Designing a minibinder against a DUF892 family protein

The target is a DUF892 family protein from Haloferacales.

Target sequence: MLYDAADDPASLSTEELREAYEAQIRRAVERVGVETAAERTGVDESDVAAVADGPAPELRLEDAAELAALDGDAPDAETIVLEVRDHLLLGMTTGVLDVDTIASNVDLDLSGQEIQQAIEGRSAMTLHELAAIQRYIEERNDR

Starting binder: MKKERKIARLERLLADYIIVKKEYEYALKNTDYDSEKAREIFEWLIEKLEERIKELKEKIKELQ

Co-folded model of the target and the binder:
Amino acid sequence: MLYDAADDPASLSTEELREAYEAQIRRAVERVGVETAAERTGVDESDVAAVADGPAPELRLEDAAELAALDGDAPDAETIVLEVRDHLLLGMTTGVLDVDTIASNVDLDLSGQEIQQAIEGRSAMTLHELAAIQRYIEERNDR
Amino acid sequence: MKKERKIARLERLLADYIIVKKEYEYALKNTDYDSEKAREIFEWLIEKLEERIKELKEKIKELQ
């Protein structure tokens, strides 16, 4: 879920990749409706409505995972978050990338330390930030 | 999500991390690095892989 939303993230813009995450989330939310999705997950109903309508660049990864987990075939939210963060770390190992390199090459207002905390799950990460980071790692690894 | 399915997913991640860490340890021992920066990146990544391996093992144990 989420990290696998697009077949070729390296070929997408940051916005296109984020839209692919949102499409997966929207499909899961539509199975139960916005009100029921908010009730079951504890995600703020205004945030659920925003991602259902799009765009939702500021939606937190943990909230996105709770909503995505409403899909009957999806893993639970904890597993979704874990697999997303592990996908980023494994991509960094493939490319021999550190967080300072990522910070220098993505258009985010984040230091290498802040990116490290986000990837490790020590701070929040938004869908926009996830898309920018994932897209860069995968583009770099395609070279 | 069923416990067995979750354990199976975590075990796949753990196996991947162990393989990648082993490859990195081999590369660190058997490659002359042109720069101290490259060596530092390898060492940092090995440390992160070790932390993740430990966390995954603990999580799998909790589910069993």
């Amino acid at each position: 879920m989420l990290y696998d939303a697009a077949d070729d993230p390296a070929s997408l813009s940051t916005e296109e990749l984020r839209e692919a995450y949102e499409a997966q989330i929207r499909r899961a939310v539509e199975r139960v409706g916005v009100e029921t999705a908010a009730e079951r997950t504890g995600v703020d109903e205004s945030d659920v409505a925003a991602v259902a309508d799009g765009p939702a660049p500021e939606l937190r990864l943990e909230d996105a995972a709770e909503l995505a987990a409403l899909d009957g075939d999806a893993p639970d939210a904890e597993t979704i978050v874990l697999e997303v963060r592990d996908h980023l770390l494994l991509g960094m190992t493939t490319g021999v990338l550190d967080v300072d390199t990522i910070a220098s090459n993505v258009d985010l207002d984040l230091s290498g330390q802040e990116i490290q905390q986000a990837i490790e799950g020590r701070s929040a990460m938004t869908l926009h930030e996830l898309a920018a980071i994932q897209r860069y790692i995968e583009e770099r690894n395609d070279r | 999500m069923k416990k067995e399915r979750k354990i199976a997913r975590l075990e796949r991640l753990l196996a991947d991390y162990i393989i990648v860490k082993k490859e990195y340890e081999y590369a660190l021992k058997n490659t002359d690095y042109d720069s101290e920066k490259a060596r530092e990146i390898f060492e940092w990544l090995i440390e992160k892989l070790e932390e993740r391996i430990k966390e995954l093992k603990e999580k799998i144990k909790e589910l069993q």

All structures and binding outcomes here are computed predictions, not measurements.

Q: What does R52N, in the binder's second helix, do to the starting design?

A: Predicted affinity is far lower. Arg52 forms a salt bridge with target Asp86 and lies against target Leu89. Short, neutral asparagine probably cannot replace either interaction, though the variant cannot be placed reliably on the target.

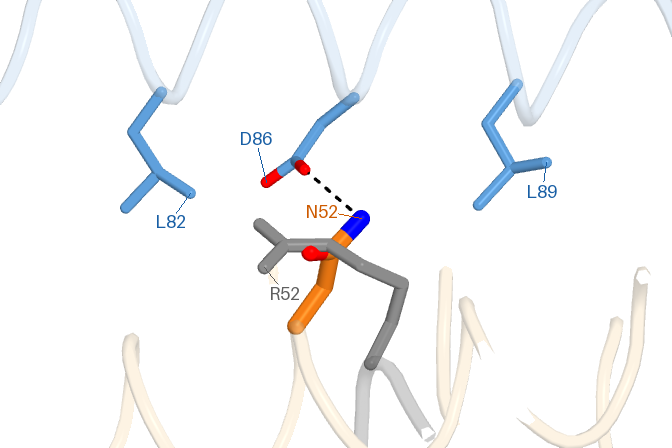
R52N is shown with the old side chain in gray, the new one in orange, and target Leu82, Asp86 and Leu89 in blue. Only one of the repeated predictions is pictured each time, with dashes for its possible hydrogen bonds; a bond that most other predictions lack is treated as absent in the text.

Q: How does K6Y fare in the first helix?

A: Computed binding goes down sharply. Lys6 pairs with the target's acidic Asp76 and Glu78, and tyrosine lacks the charge to do so. That is a plausible cause, but this variant's position is also uncertain.

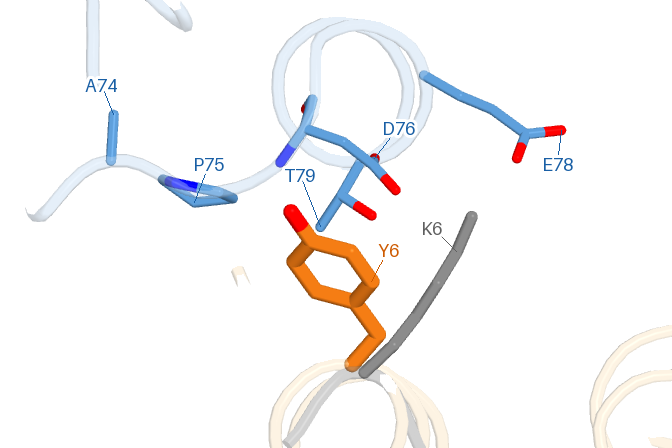
K6Y is overlaid on the earlier design's pose, beside target Ala74, Pro75, Asp76, Glu78 and Thr79.

Q: What about Y17F in the first helix with L56N in the second?

A: The pair is expected to hurt binding. Phe17 still touches target Asp86 and Leu90, but loses tyrosine's hydrogen bond to Asp86 and its contact with Leu89. Leu56 rests on target Leu82, whereas Asn56 only grazes Asp86. This variant alone cannot separate the two effects.

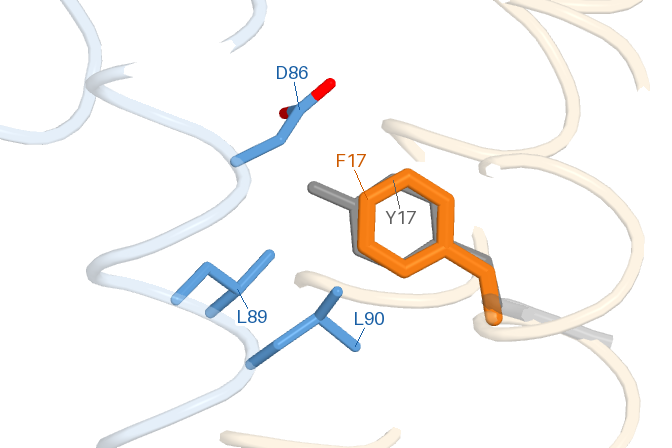
Y17F is shown with target Asp86, Leu89 and Leu90.

Q: What happens with M1Y in the N-terminal loop and L45Y in the second helix?

A: The variant is predicted to bind worse. Tyr1 gives up methionine's contacts with target Pro75, Asp76 and Thr79. Tyr45 keeps leucine's contacts with target Met92 and Thr93, reaches Leu89 and Leu97, and hydrogen-bonds to the Leu97 backbone. However, binder Ile41, Trp44 and Leu49 lose packing, so the larger ring may displace its neighbors.

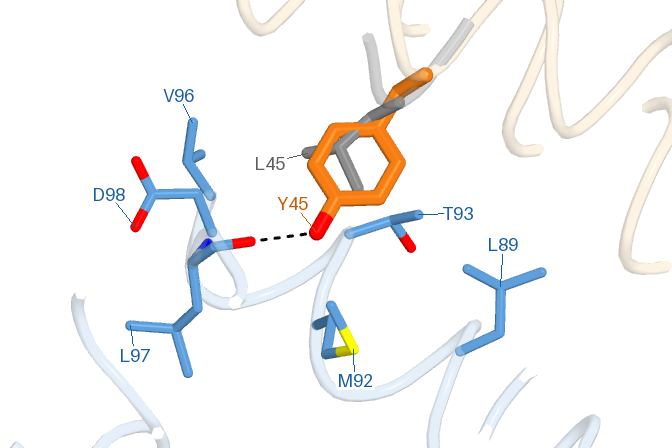
L45Y is shown among target Leu89, Met92, Thr93, Val96, Leu97 and Asp98.

Q: What does Y17F do alone?

A: Predicted affinity is much higher, and this variant replaces the starting design as the running best. The ring stays against target Asp86, Leu89 and Leu90 without the hydrogen bond to Asp86. Burying a hydroxyl beside those leucines may cost more than the bond repays. This also implicates L56N in the earlier pair's decline.

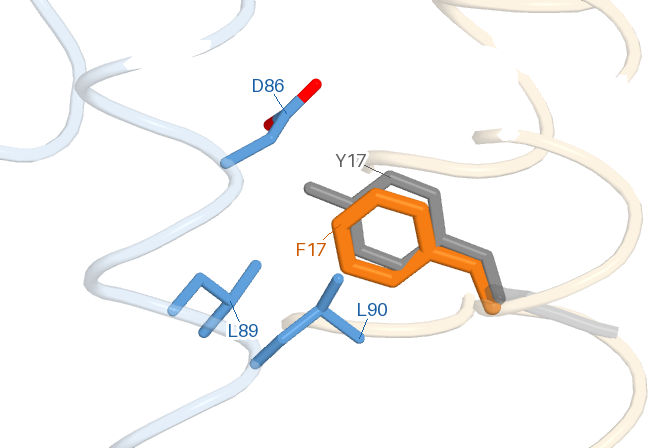
Target Asp86, Leu89 and Leu90 are drawn around Y17F.

Q: With Phe17 carried forward, what comes of I41A in the second helix?

A: It is expected to reduce affinity greatly. Ile41 covers Val96 and Asp98 in a target loop, while alanine reaches only Asp98. The binder shifts, and its distant Met1 and Lys6 lose contacts, although new ones form elsewhere. Isoleucine's nonpolar bulk probably helps seat the binder on Val96.

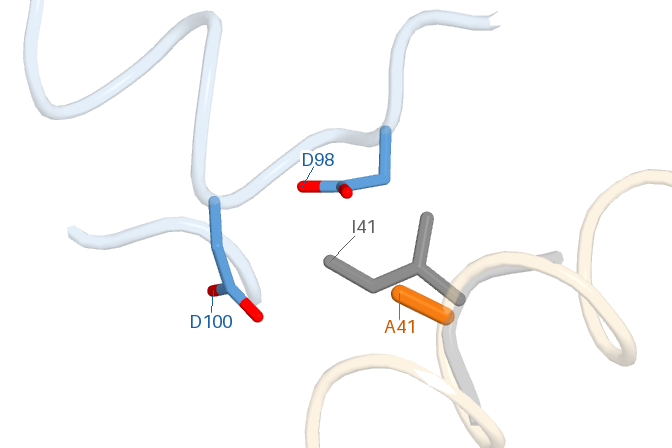
I41A is shown near target Asp98 and Asp100, with the old binder overlaid on the new pose.

Q: How does M1S affect the binder's N-terminal loop?

A: Computed binding falls steeply. Met1 lies against target Pro75 and Asp76, but serine finds no lasting partner. It is probably too short and polar to cover the proline ring.

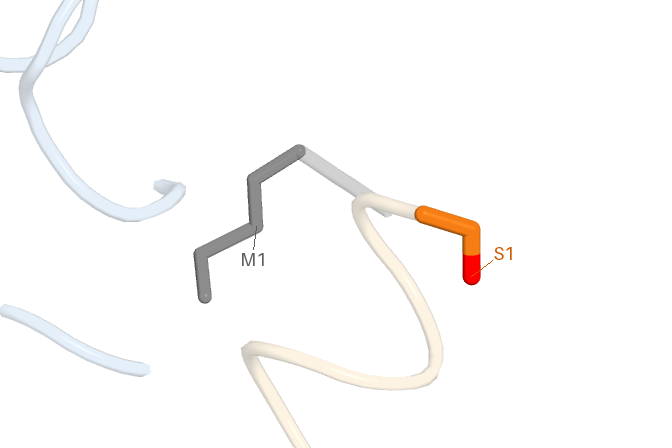
M1S is shown with the old binder overlaid on the new pose and no target residue near enough to draw.

Q: And if M1S and I41A are combined?

A: Predicted affinity is far below that of the running best. Ser1 again leaves the target, and Ala41 again misses target Val96. Binder Lys6 also loses its salt bridges. A new salt bridge from binder Lys37 to target Asp100 apparently does not compensate.

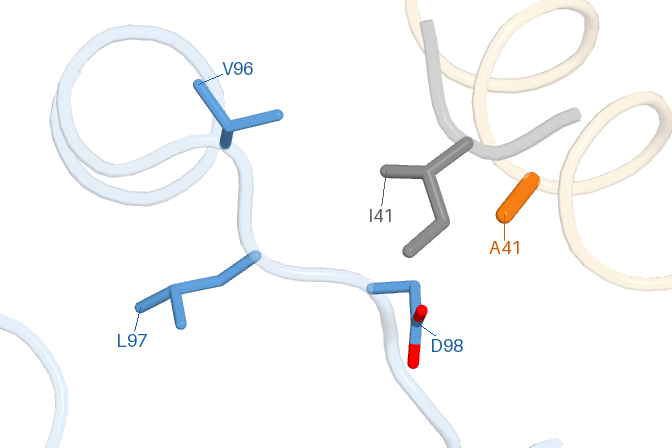
I41A is shown with target Val96, Leu97 and Asp98.

Q: What follows from K2R in the N-terminal loop with K48M in the second helix?

A: Together they are expected to hurt binding considerably. Neither lysine nor arginine at position 2 holds a target contact. Met48 touches target Leu89 and Glu120 but cannot keep lysine's salt bridge to Glu120, so the lost charge pair is the likelier cause.

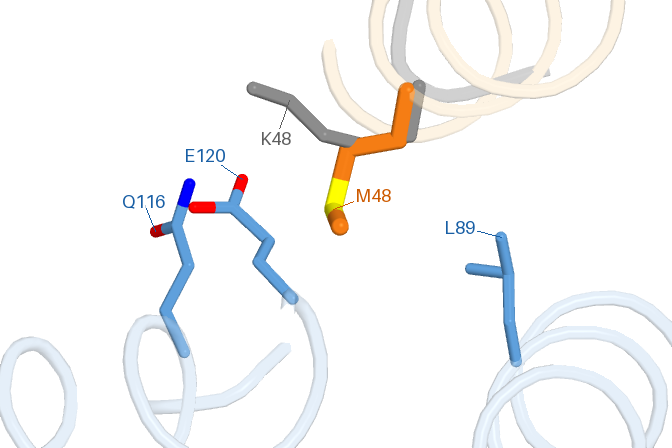
K48M is shown beside target Leu89, Gln116 and Glu120.

Q: How do W44H and R52F, both in the second helix, turn out?

A: This variant is predicted to bind much worse. Trp44 spreads over target Met92, Asp98, Val99 and Gln116, while the smaller histidine only brushes Gln116. Phe52 meets target Leu82, Arg85, Asp86 and Leu89, but forfeits arginine's salt bridge to Asp86. Either loss could account for the decline.

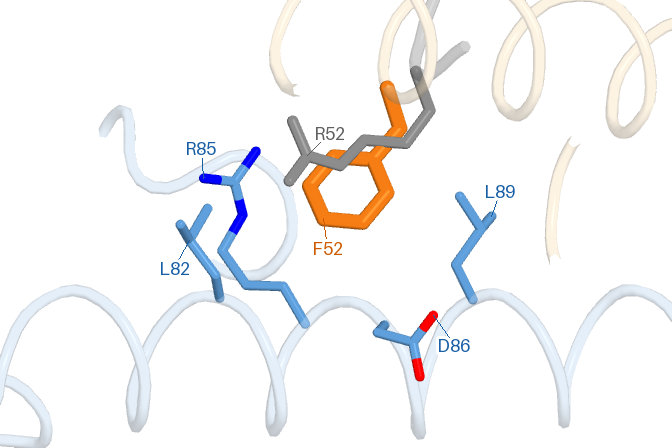
R52F is shown with target Leu82, Arg85, Asp86 and Leu89.

Q: What is the effect of L10I in the first helix?

A: Predicted affinity is essentially unchanged, so the substitution is not kept. Both side chains rest on target Leu82, suggesting that this nonpolar contact tolerates different branching.

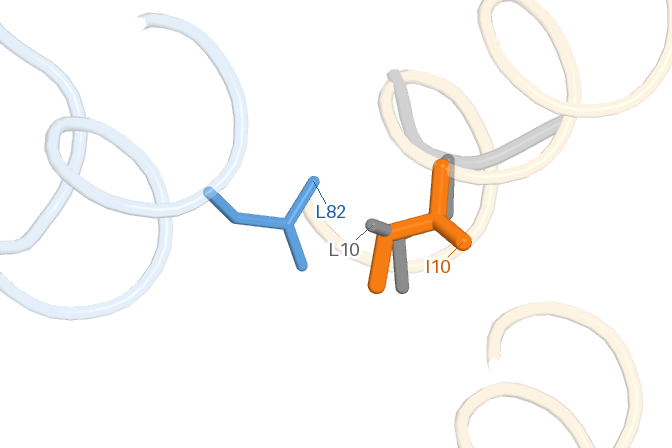
L10I is shown next to target Leu82.

Q: What about D16K in the first helix with L56H in the second?

A: Computed binding goes up, and both substitutions join Y17F in the running best. Position 16 only grazes target Leu90 before and after. Leu56 has just a faint hold on target Leu82 and Asp86 in the Y17F design, whereas His56 settles against Leu82 and hydrogen-bonds to Asp86. Binder Arg52 also gains a hydrogen bond to the backbone of target Arg85. Histidine may combine packing and polarity in a way asparagine cannot, and Lys16 may suit the acidic surface, but neither substitution is tested alone.

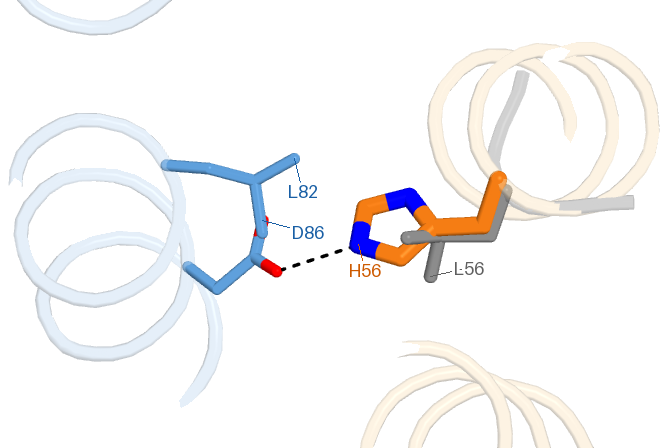
L56H is shown with target Leu82 and Asp86.

Q: On this new background, what do M1Q in the loop and K16R in the first helix do?

A: They are expected to reduce affinity substantially. Arg16 makes fuller contact with target Leu90 than lysine does, but Gln1 loses methionine's hold on target Pro75, Asp76 and Thr79. Tyrosine, serine and glutamine all lose this patch, suggesting that it suits a flexible, nonpolar chain.

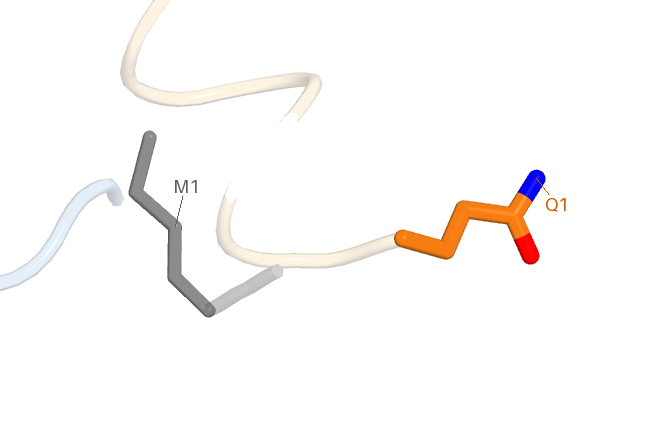
M1Q is shown with the old binder superimposed on the new pose and no target residue within drawing range.

Q: How does I41A fare alongside E51K, also in the second helix?

A: Predicted affinity is much lower. E51K removes a negative charge near target Glu120, which should ease repulsion, but Lys51 makes no stable contact. Ala41 loses target Val96 and only skims Asp98. Given its effect alone, I41A is the probable cause.

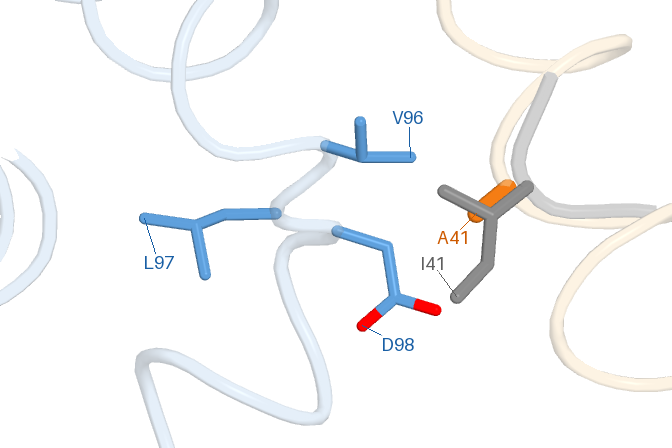
Target Val96, Leu97 and Asp98 are drawn beside I41A.

Q: What happens when R9E reverses a charge in the first helix?

A: Computed binding drops a long way. Arg9 lies on target Pro75 and forms a salt bridge with Glu83. Glutamate loses both interactions and places a negative charge near Glu83, probably turning attraction into repulsion.

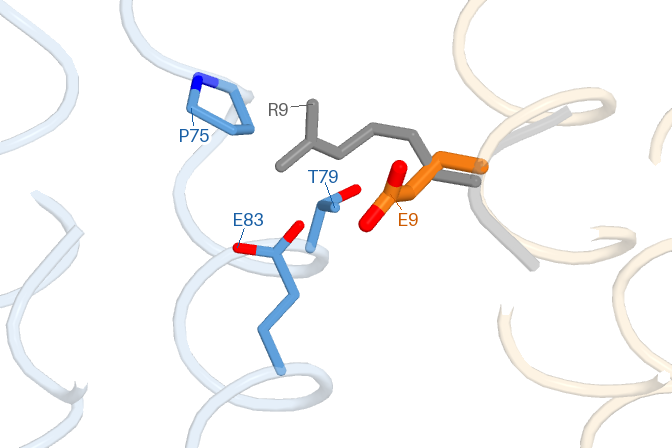
R9E is shown with target Pro75, Thr79 and Glu83.

Q: What results from K2R in the loop with L49I in the second helix?

A: The variant is predicted to bind about as well as the running best and is not carried forward. Position 2 still has no lasting partner, and Ile49 touches target Thr93 as leucine does. This supports the inference that K48M drives the earlier decline with K2R.

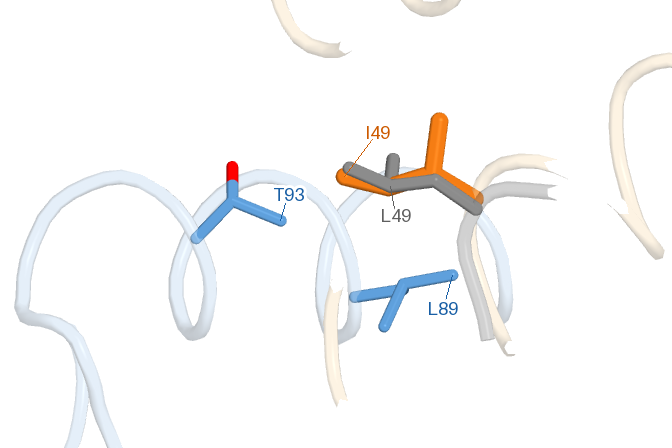
L49I is shown near target Leu89 and Thr93.

Q: What do F17W in the first helix and L45V in the second do together?

A: Predicted affinity is far lower. Trp17 keeps the contacts with target Asp86, Leu89 and Leu90 and adds a hydrogen bond to Asp86. The shorter Val45 loses leucine's contacts with target Met92, Thr93 and Val96, and binder Lys37 and Ile41 also lose interactions. Lost packing is a plausible cause, though tryptophan's bulk may contribute.

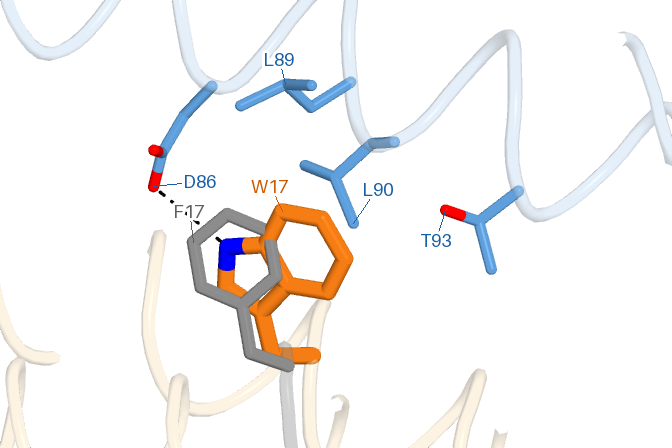
F17W is shown with target Asp86, Leu89, Leu90 and Thr93.

The best design overall carries D16K, Y17F and L56H. It has a confidently modeled interface and is predicted to bind far better than the starting design.

Final binder: MKKERKIARLERLLAKFIIVKKEYEYALKNTDYDSEKAREIFEWLIEKLEERIKEHKEKIKELQ

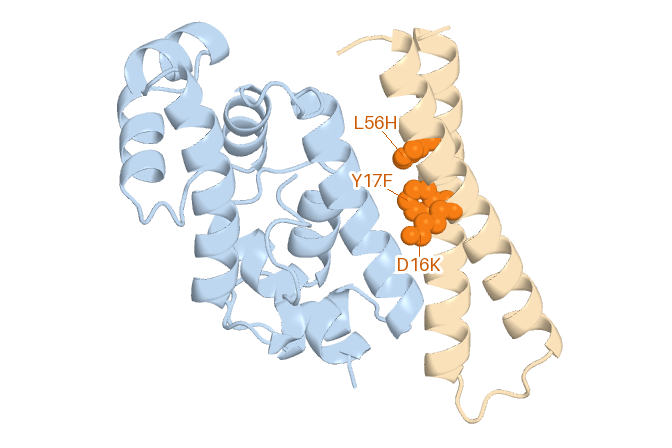
The final complex shows the target in pale blue and the binder in pale orange, with side chains changed from the start as orange spheres.

The predictions favor a binder that meets this target's acidic residues with positive charges. Binder Lys6 pairs with target Asp76 and Glu78, Arg9 with Glu83, Lys48 with Glu120, and Arg52 with Asp86. Binder His56, which touches target Leu82 and hydrogen-bonds to Asp86, is favored in combination with binder Lys16.

They also favor well-fitted nonpolar side chains: binder Met1 on target Pro75, Phe17 on Leu89 and Leu90, and Ile41, Trp44 and Leu45 across the patch from Met92 to Val99. Isoleucine appears tolerated at binder positions 10 and 49.

The models argue against removing or reversing the paired charges, replacing Met1, or shrinking the side chains on that patch, with the evidence at positions 44, 45 and 48 coming only from paired substitutions. An extra hydrogen bond is not always expected to help: at binder position 17, the plain phenyl ring is favored over tyrosine.